# Side-chain replacements in a minibinder against a MobA-like NTP transferase domain

The starting design was a 70-residue minibinder, modelled against a MobA-like NTP transferase domain-containing protein from Cytophagia.

Target sequence: MKSVHGLILCGGKSTRMGQDKTSVMLQGKPLLTYSIELFASLNIDFHLSVNPNQKELIENYPSVIDQFEAVGPLGGILTGLKSIGKDLLIIPVDMPQLTKNLLLKLVDAFGNHELVRCFQRNGRIEPFPSLWKSEATSLLNELLDERELSLQKCITRLPHHLSDSTDSEVFRNLNYPEDLG

Starting design: MSDLPILNRKFTEEEAKQLEAILEAGTGEPFEFDGVTATRVKGMRNPKGRIVIFILYDKDDEVVALLDSD

Co-folded model of the target and the binder:
Amino acid sequence: MKSVHGLILCGGKSTRMGQDKTSVMLQGKPLLTYSIELFASLNIDFHLSVNPNQKELIENYPSVIDQFEAVGPLGGILTGLKSIGKDLLIIPVDMPQLTKNLLLKLVDAFGNHELVRCFQRNGRIEPFPSLWKSEATSLLNELLDERELSLQKCITRLPHHLSDSTDSEVFRNLNYPEDLG
Amino acid sequence: MSDLPILNRKFTEEEAKQLEAILEAGTGEPFEFDGVTATRVKGMRNPKGRIVIFILYDKDDEVVALLDSD
């Protein structure tokens, strides 16, 4: 995989009521392990995007610390782009059903003139998984300075492309701790 | 979940030493590790610079092991 770096969003909406979803078990594996295995299978180096209070993740994983408050996933995305300085393939930890083939479709289609690529389904943007060029950093920073906090609007206001998908299952978020058993 | 069947566990200090030596040598020669055959090791570092993840690949660049410190 050429020049693309992985970013796993582990903070923000991935935590709920003080509970860290990265350690939630699905079929005997932590959710985080699914994301790590996925990037490993693509031979992609990666970092976790984490909150400052996730000290165990910071110690035990390659990570960047999200310095933004109350901006949702855009904080982790911008922090990752600034800190890593590479094109980023971004996935959230709560999408354990993402597949190697789905991510390869994004990477293989990623064009020279777009700054962001993600999928769309039934006319709706799927903001993850998504590919972000490092060159998106300055424009995204300007959008956040303007207080554009909608990820979907940030994507549409940047040079972007939406790949079509008909598969719904791979985009499923795991949102409920009670789904453990 | 159509994940590859891989060895997925924590590594010991002795195993870290072994894998770091293989990583530094970089020969591409096959080696055995706890029942899997690999040809390449990748190490990933935490912010303090310590290797905290080893990933083992076979000759076809398929992952055969994922080993972490914790």

The binder laid its strands across target helices and neighboring loops. Binder M44, V52 and I53 covered a patch formed by target F46, N60, Y61 and P62, while binder I55, V63 and L66 rested on the helix carrying I36 and A40. Polar contacts reached target E37, N43, D45 and E59.

All structures and outcomes here are computed predictions, unverified by experiment.

## V63L

Binder V63, in a loop, rested against target A40. With leucine there, computed binding went up. L63 kept the A40 contact and also reached target S41, so the longer side chain probably covered the helix more fully. This design became the current lead.

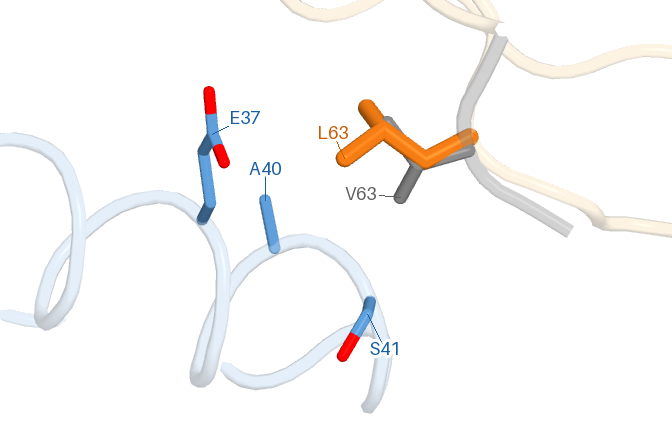
V63L beside target E37, A40 and S41, with the old side chain gray, the new one orange and target residues blue. Dashes in these pictures mark polar contacts in a single prediction; only those that persist from model to model count as bonds in the text.

## I53R

In the current lead, I53 on the binder's fourth strand sat against target Y61. Arginine brought a large predicted loss, and the binder could no longer be placed with confidence. A long, charged side chain probably could not fit this largely nonpolar patch.

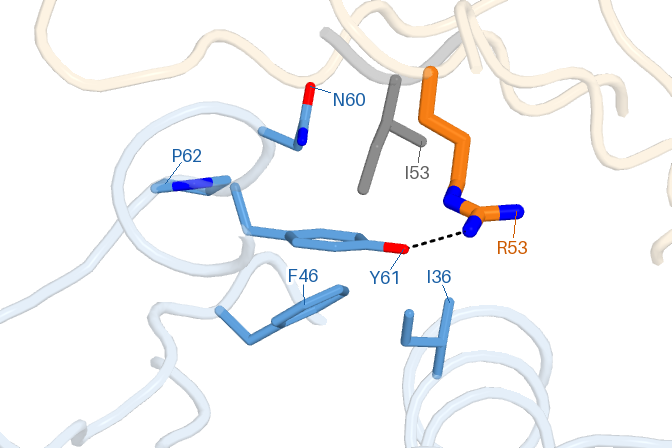
I53R with target I36, F46, N60, Y61 and P62.

## V52D

Next door, binder V52 touched target N60 and Y61. Aspartate was predicted to be very harmful, and no reliable binding arrangement emerged. Likely reasons were lost nonpolar contact and the cost of stripping water from a carboxylate near target E59.

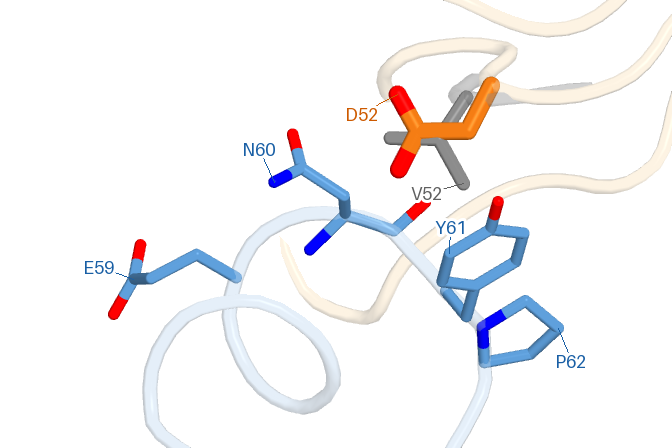
V52D with target E59, N60, Y61 and P62.

## K42T

K42, on the binder's third strand, formed a hydrogen bond to target N43 and a salt bridge with target D45. Computed binding fell sharply with threonine, leaving the binder's position uncertain. Being short and neutral, threonine cannot form the salt bridge, which may have been an important anchor.

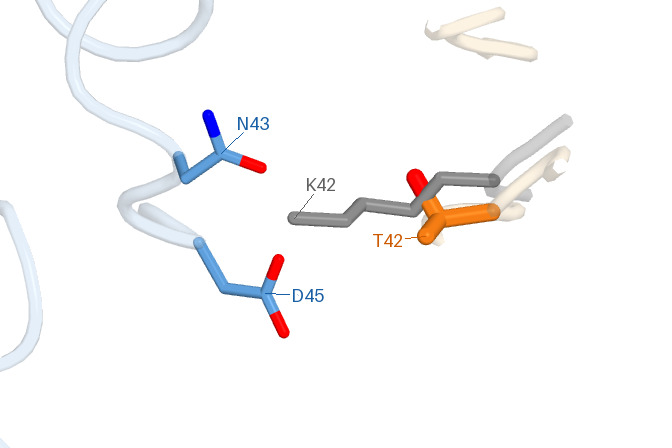
K42T with target N43 and D45.

## N8Y

Binder N8, on the first strand, made a hydrogen bond to target E37. Tyrosine left computed binding about the same. Y8 lay against target K29, P30 and T33 instead, and the binder shifted.

Binder N46 gained contact with target N60, binder I53 met target I36, and binder E62 formed a salt bridge with target K100. Meanwhile, binder M44, P47 and V52 lost contact with target D45, I58 and Y61, respectively. These changes may have cancelled out, and the replacement was not kept.

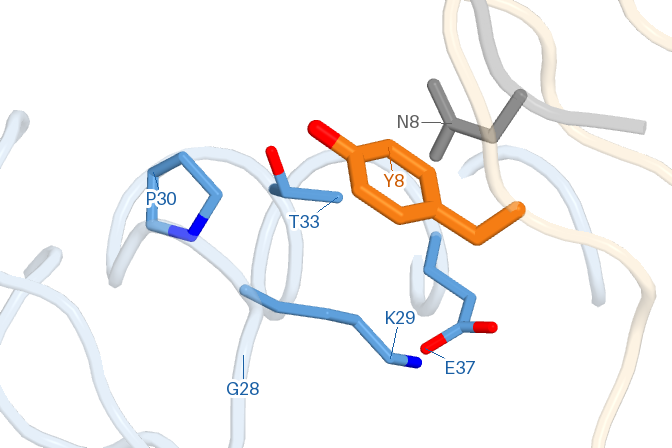
N8Y with target G28, K29, P30, T33 and E37.

## L4F

L4, in the binder's N-terminal loop, only grazed target K29. Phenylalanine was predicted to be harmless but no improvement, so leucine stayed. The ring found no lasting contact, which probably explains why its extra surface added nothing.

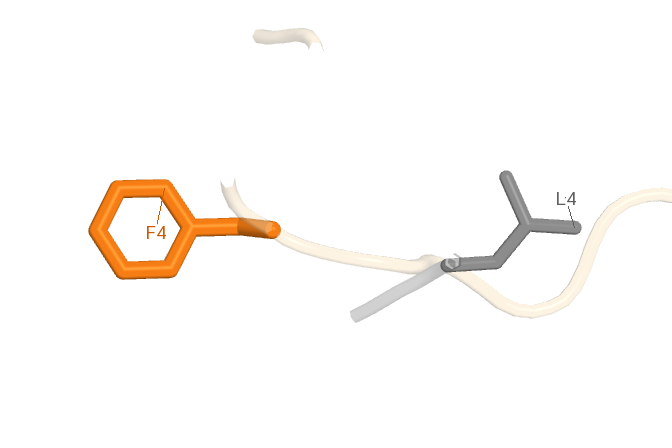
L4F with the old binder overlaid on the new pose and no target residue close enough to draw.

## M1Y

Binder M1, at the tip of that loop, had no consistent contact with the target. Tyrosine gave neither a predicted gain nor a loss and was not retained. Y1 did settle against target L26, Q27, Y34 and Q97, so the contacts alone do not explain the result.

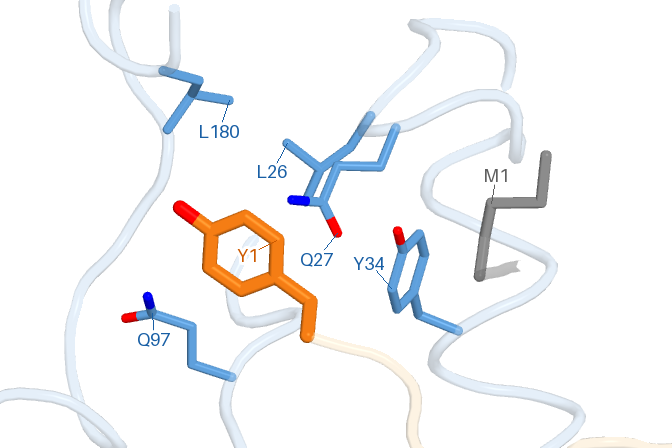
M1Y with target L26, Q27, Y34, Q97 and L180, the old binder overlaid on the new pose.

## M1R

The same unengaged binder methionine was next replaced with arginine. Computed binding hardly moved, and the current lead stood. R1 found no regular partner either, suggesting that its charge stayed in solvent.

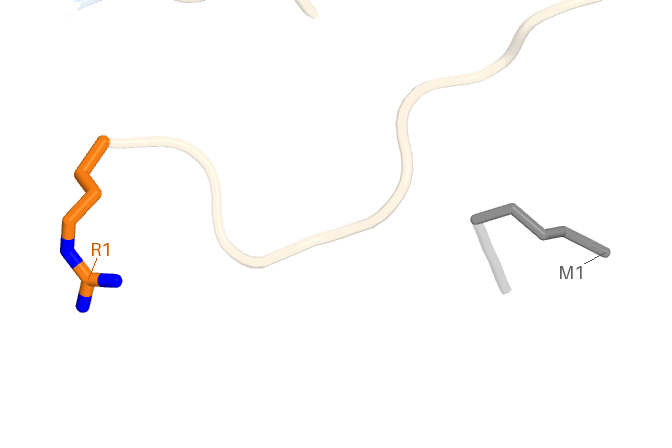
M1R with the old binder overlaid on the new pose and no target residue within drawing range.

## P47D

Binder P47, in the loop between the third and fourth strands, leaned on target I58. Aspartate was predicted to be neutral and was not adopted. D47 held no stable target contact, but binder D68 gained a hydrogen bond to target Y61, perhaps offsetting the lost packing.

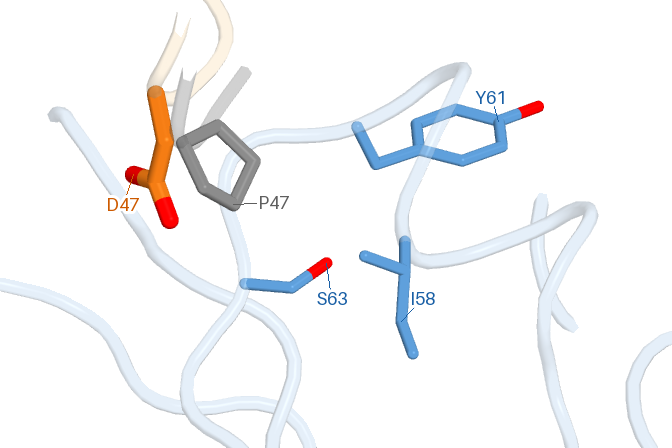
P47D with target I58, Y61 and S63.

## D70Q

The binder's C-terminal D70 just brushed target N60, and in the starting design it had lain near the negatively charged target E56. Glutamine produced a predicted gain. Q70 packed against target N60 and Y61, and binder K42 added packing against target D45. Closer contact and relief of charge repulsion may both have contributed. D70Q joined V63L in the current lead.

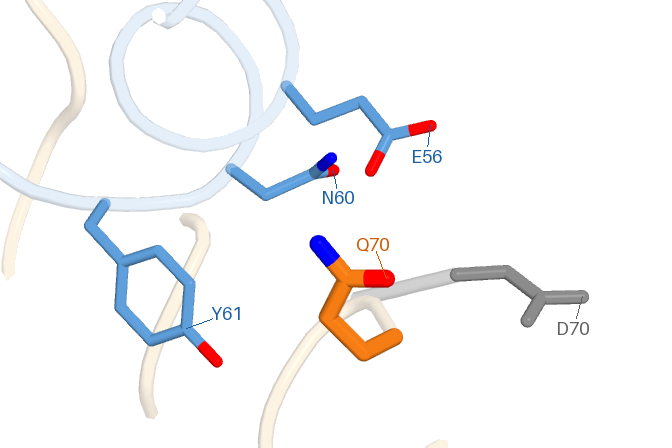
D70Q with target E56, N60 and Y61.

## P47N

Binder P47, still resting on target I58, was now replaced with asparagine. This was predicted to be helpful. N47 traded that contact for a hydrogen bond to the backbone of target S63. Its amide can donate a hydrogen bond, which a charged aspartate cannot, and that may explain why the two similarly sized residues fared differently. P47N was carried forward.

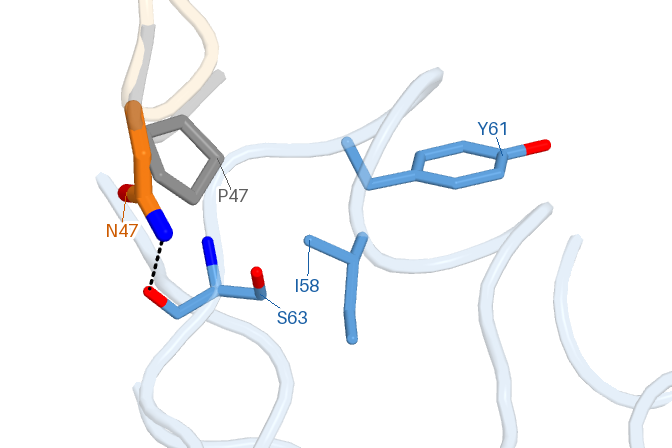
P47N with target I58, Y61 and S63.

## K42R

In the current lead, binder K42 both packed against target D45 and formed a salt bridge with it. With arginine, computed binding went down, so lysine stayed. R42 kept the salt bridge but packed against target N43 instead. Taken with K42T, this suggests that the site favored a positive charge and also lysine's slimmer shape.

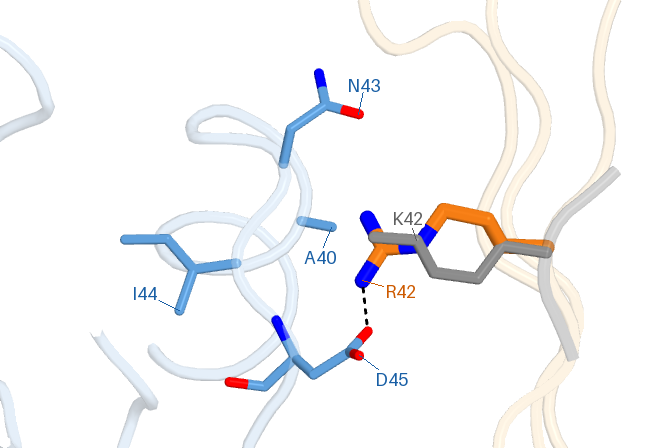
K42R with target A40, N43, I44 and D45.

## L63Q

Binder L63 spanned target A40 and S41. Replacing it with glutamine caused a large predicted loss. Q63 touched only A40, but so had the original valine, so losing S41 is probably not the whole explanation. A polar amide likely paid a penalty for sitting against alanine's methyl group.

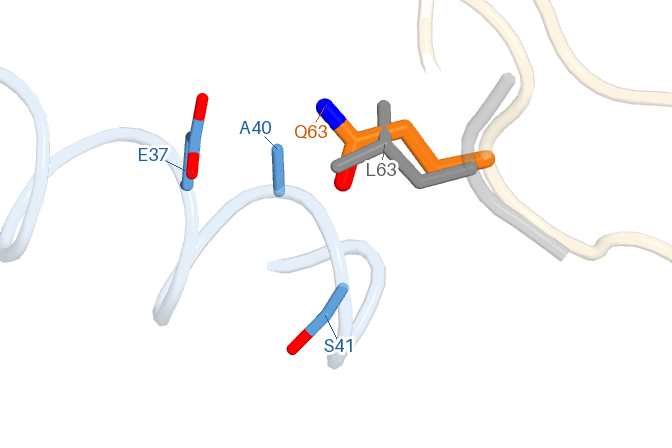
L63Q with target E37, A40 and S41.

## D68F

D68, on the binder's fifth strand, made only marginal contact with target Y61. Computed binding rose with phenylalanine. F68 packed against target I36 and Y61, while binder L66 gained contact with target E37 and binder Q70 formed a hydrogen bond to target N60. The ring probably extended the nonpolar center of the interface where a carboxylate had offered little. This design became the current lead.

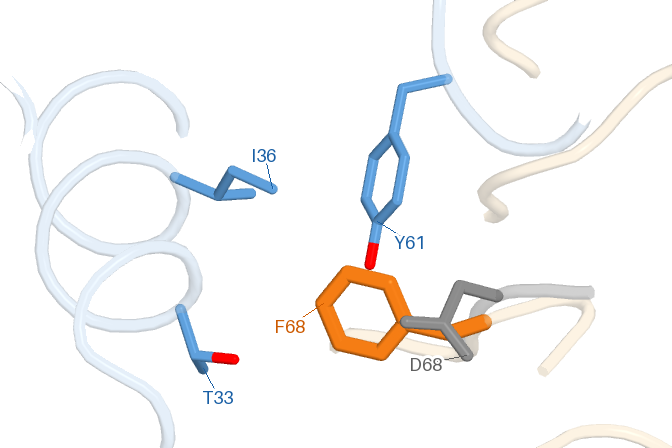
D68F with target T33, I36 and Y61.

## L4K

By now, binder loop residue L4 had no persistent target contact. Lysine left computed binding essentially unchanged and was not kept. K4 also stayed clear of the target, although binder M1 gained contact with target E37. As with phenylalanine, the position seemed too peripheral to matter.

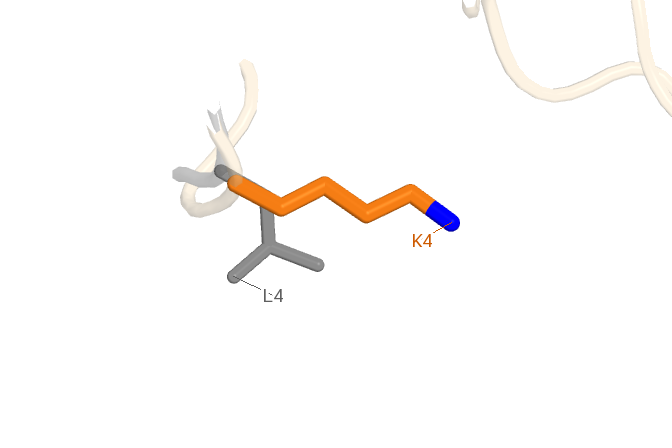
L4K with no target residue near enough to draw.

## The design with V63L, D70Q, P47N and D68F

The best design overall carried these four replacements. It showed a large predicted gain over the start, and its interface was modelled with confidence.

Final design: MSDLPILNRKFTEEEAKQLEAILEAGTGEPFEFDGVTATRVKGMRNNKGRIVIFILYDKDDELVALLFSQ

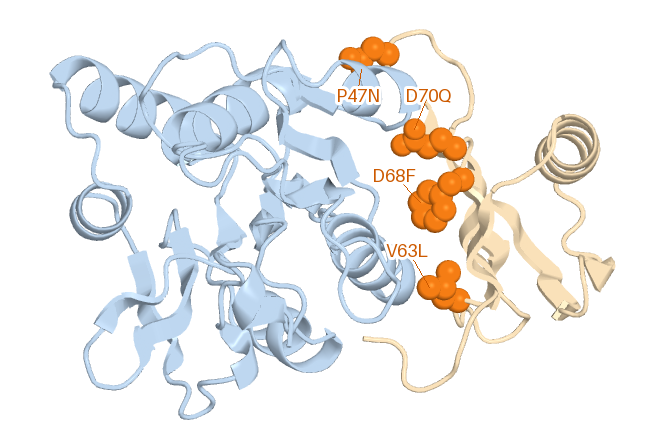
The final complex, with the target pale blue, the binder pale orange and side chains that differ from the start as orange spheres.

## What this target wants from a binder

The predictions favor nonpolar coverage of target I36, A40, F46 and Y61. On the binder, that means branched hydrophobic residues at 52 and 53, leucine at 63 and an aromatic ring at 68. Binder M44, I55 and L66 packed alongside these but were never varied.

Around that center, the predictions favor specific polar partners: lysine at 42 for target D45 and N43, asparagine at 47 for the backbone of target S63, and neutral glutamine at 70 beside target N60.

They argue against charges like those tried at binder positions 52 and 53, a polar side chain at 63, and exchanging K42 even for arginine. The replacements at positions 1, 4 and 8 offered no predicted gain, even when they made new contacts.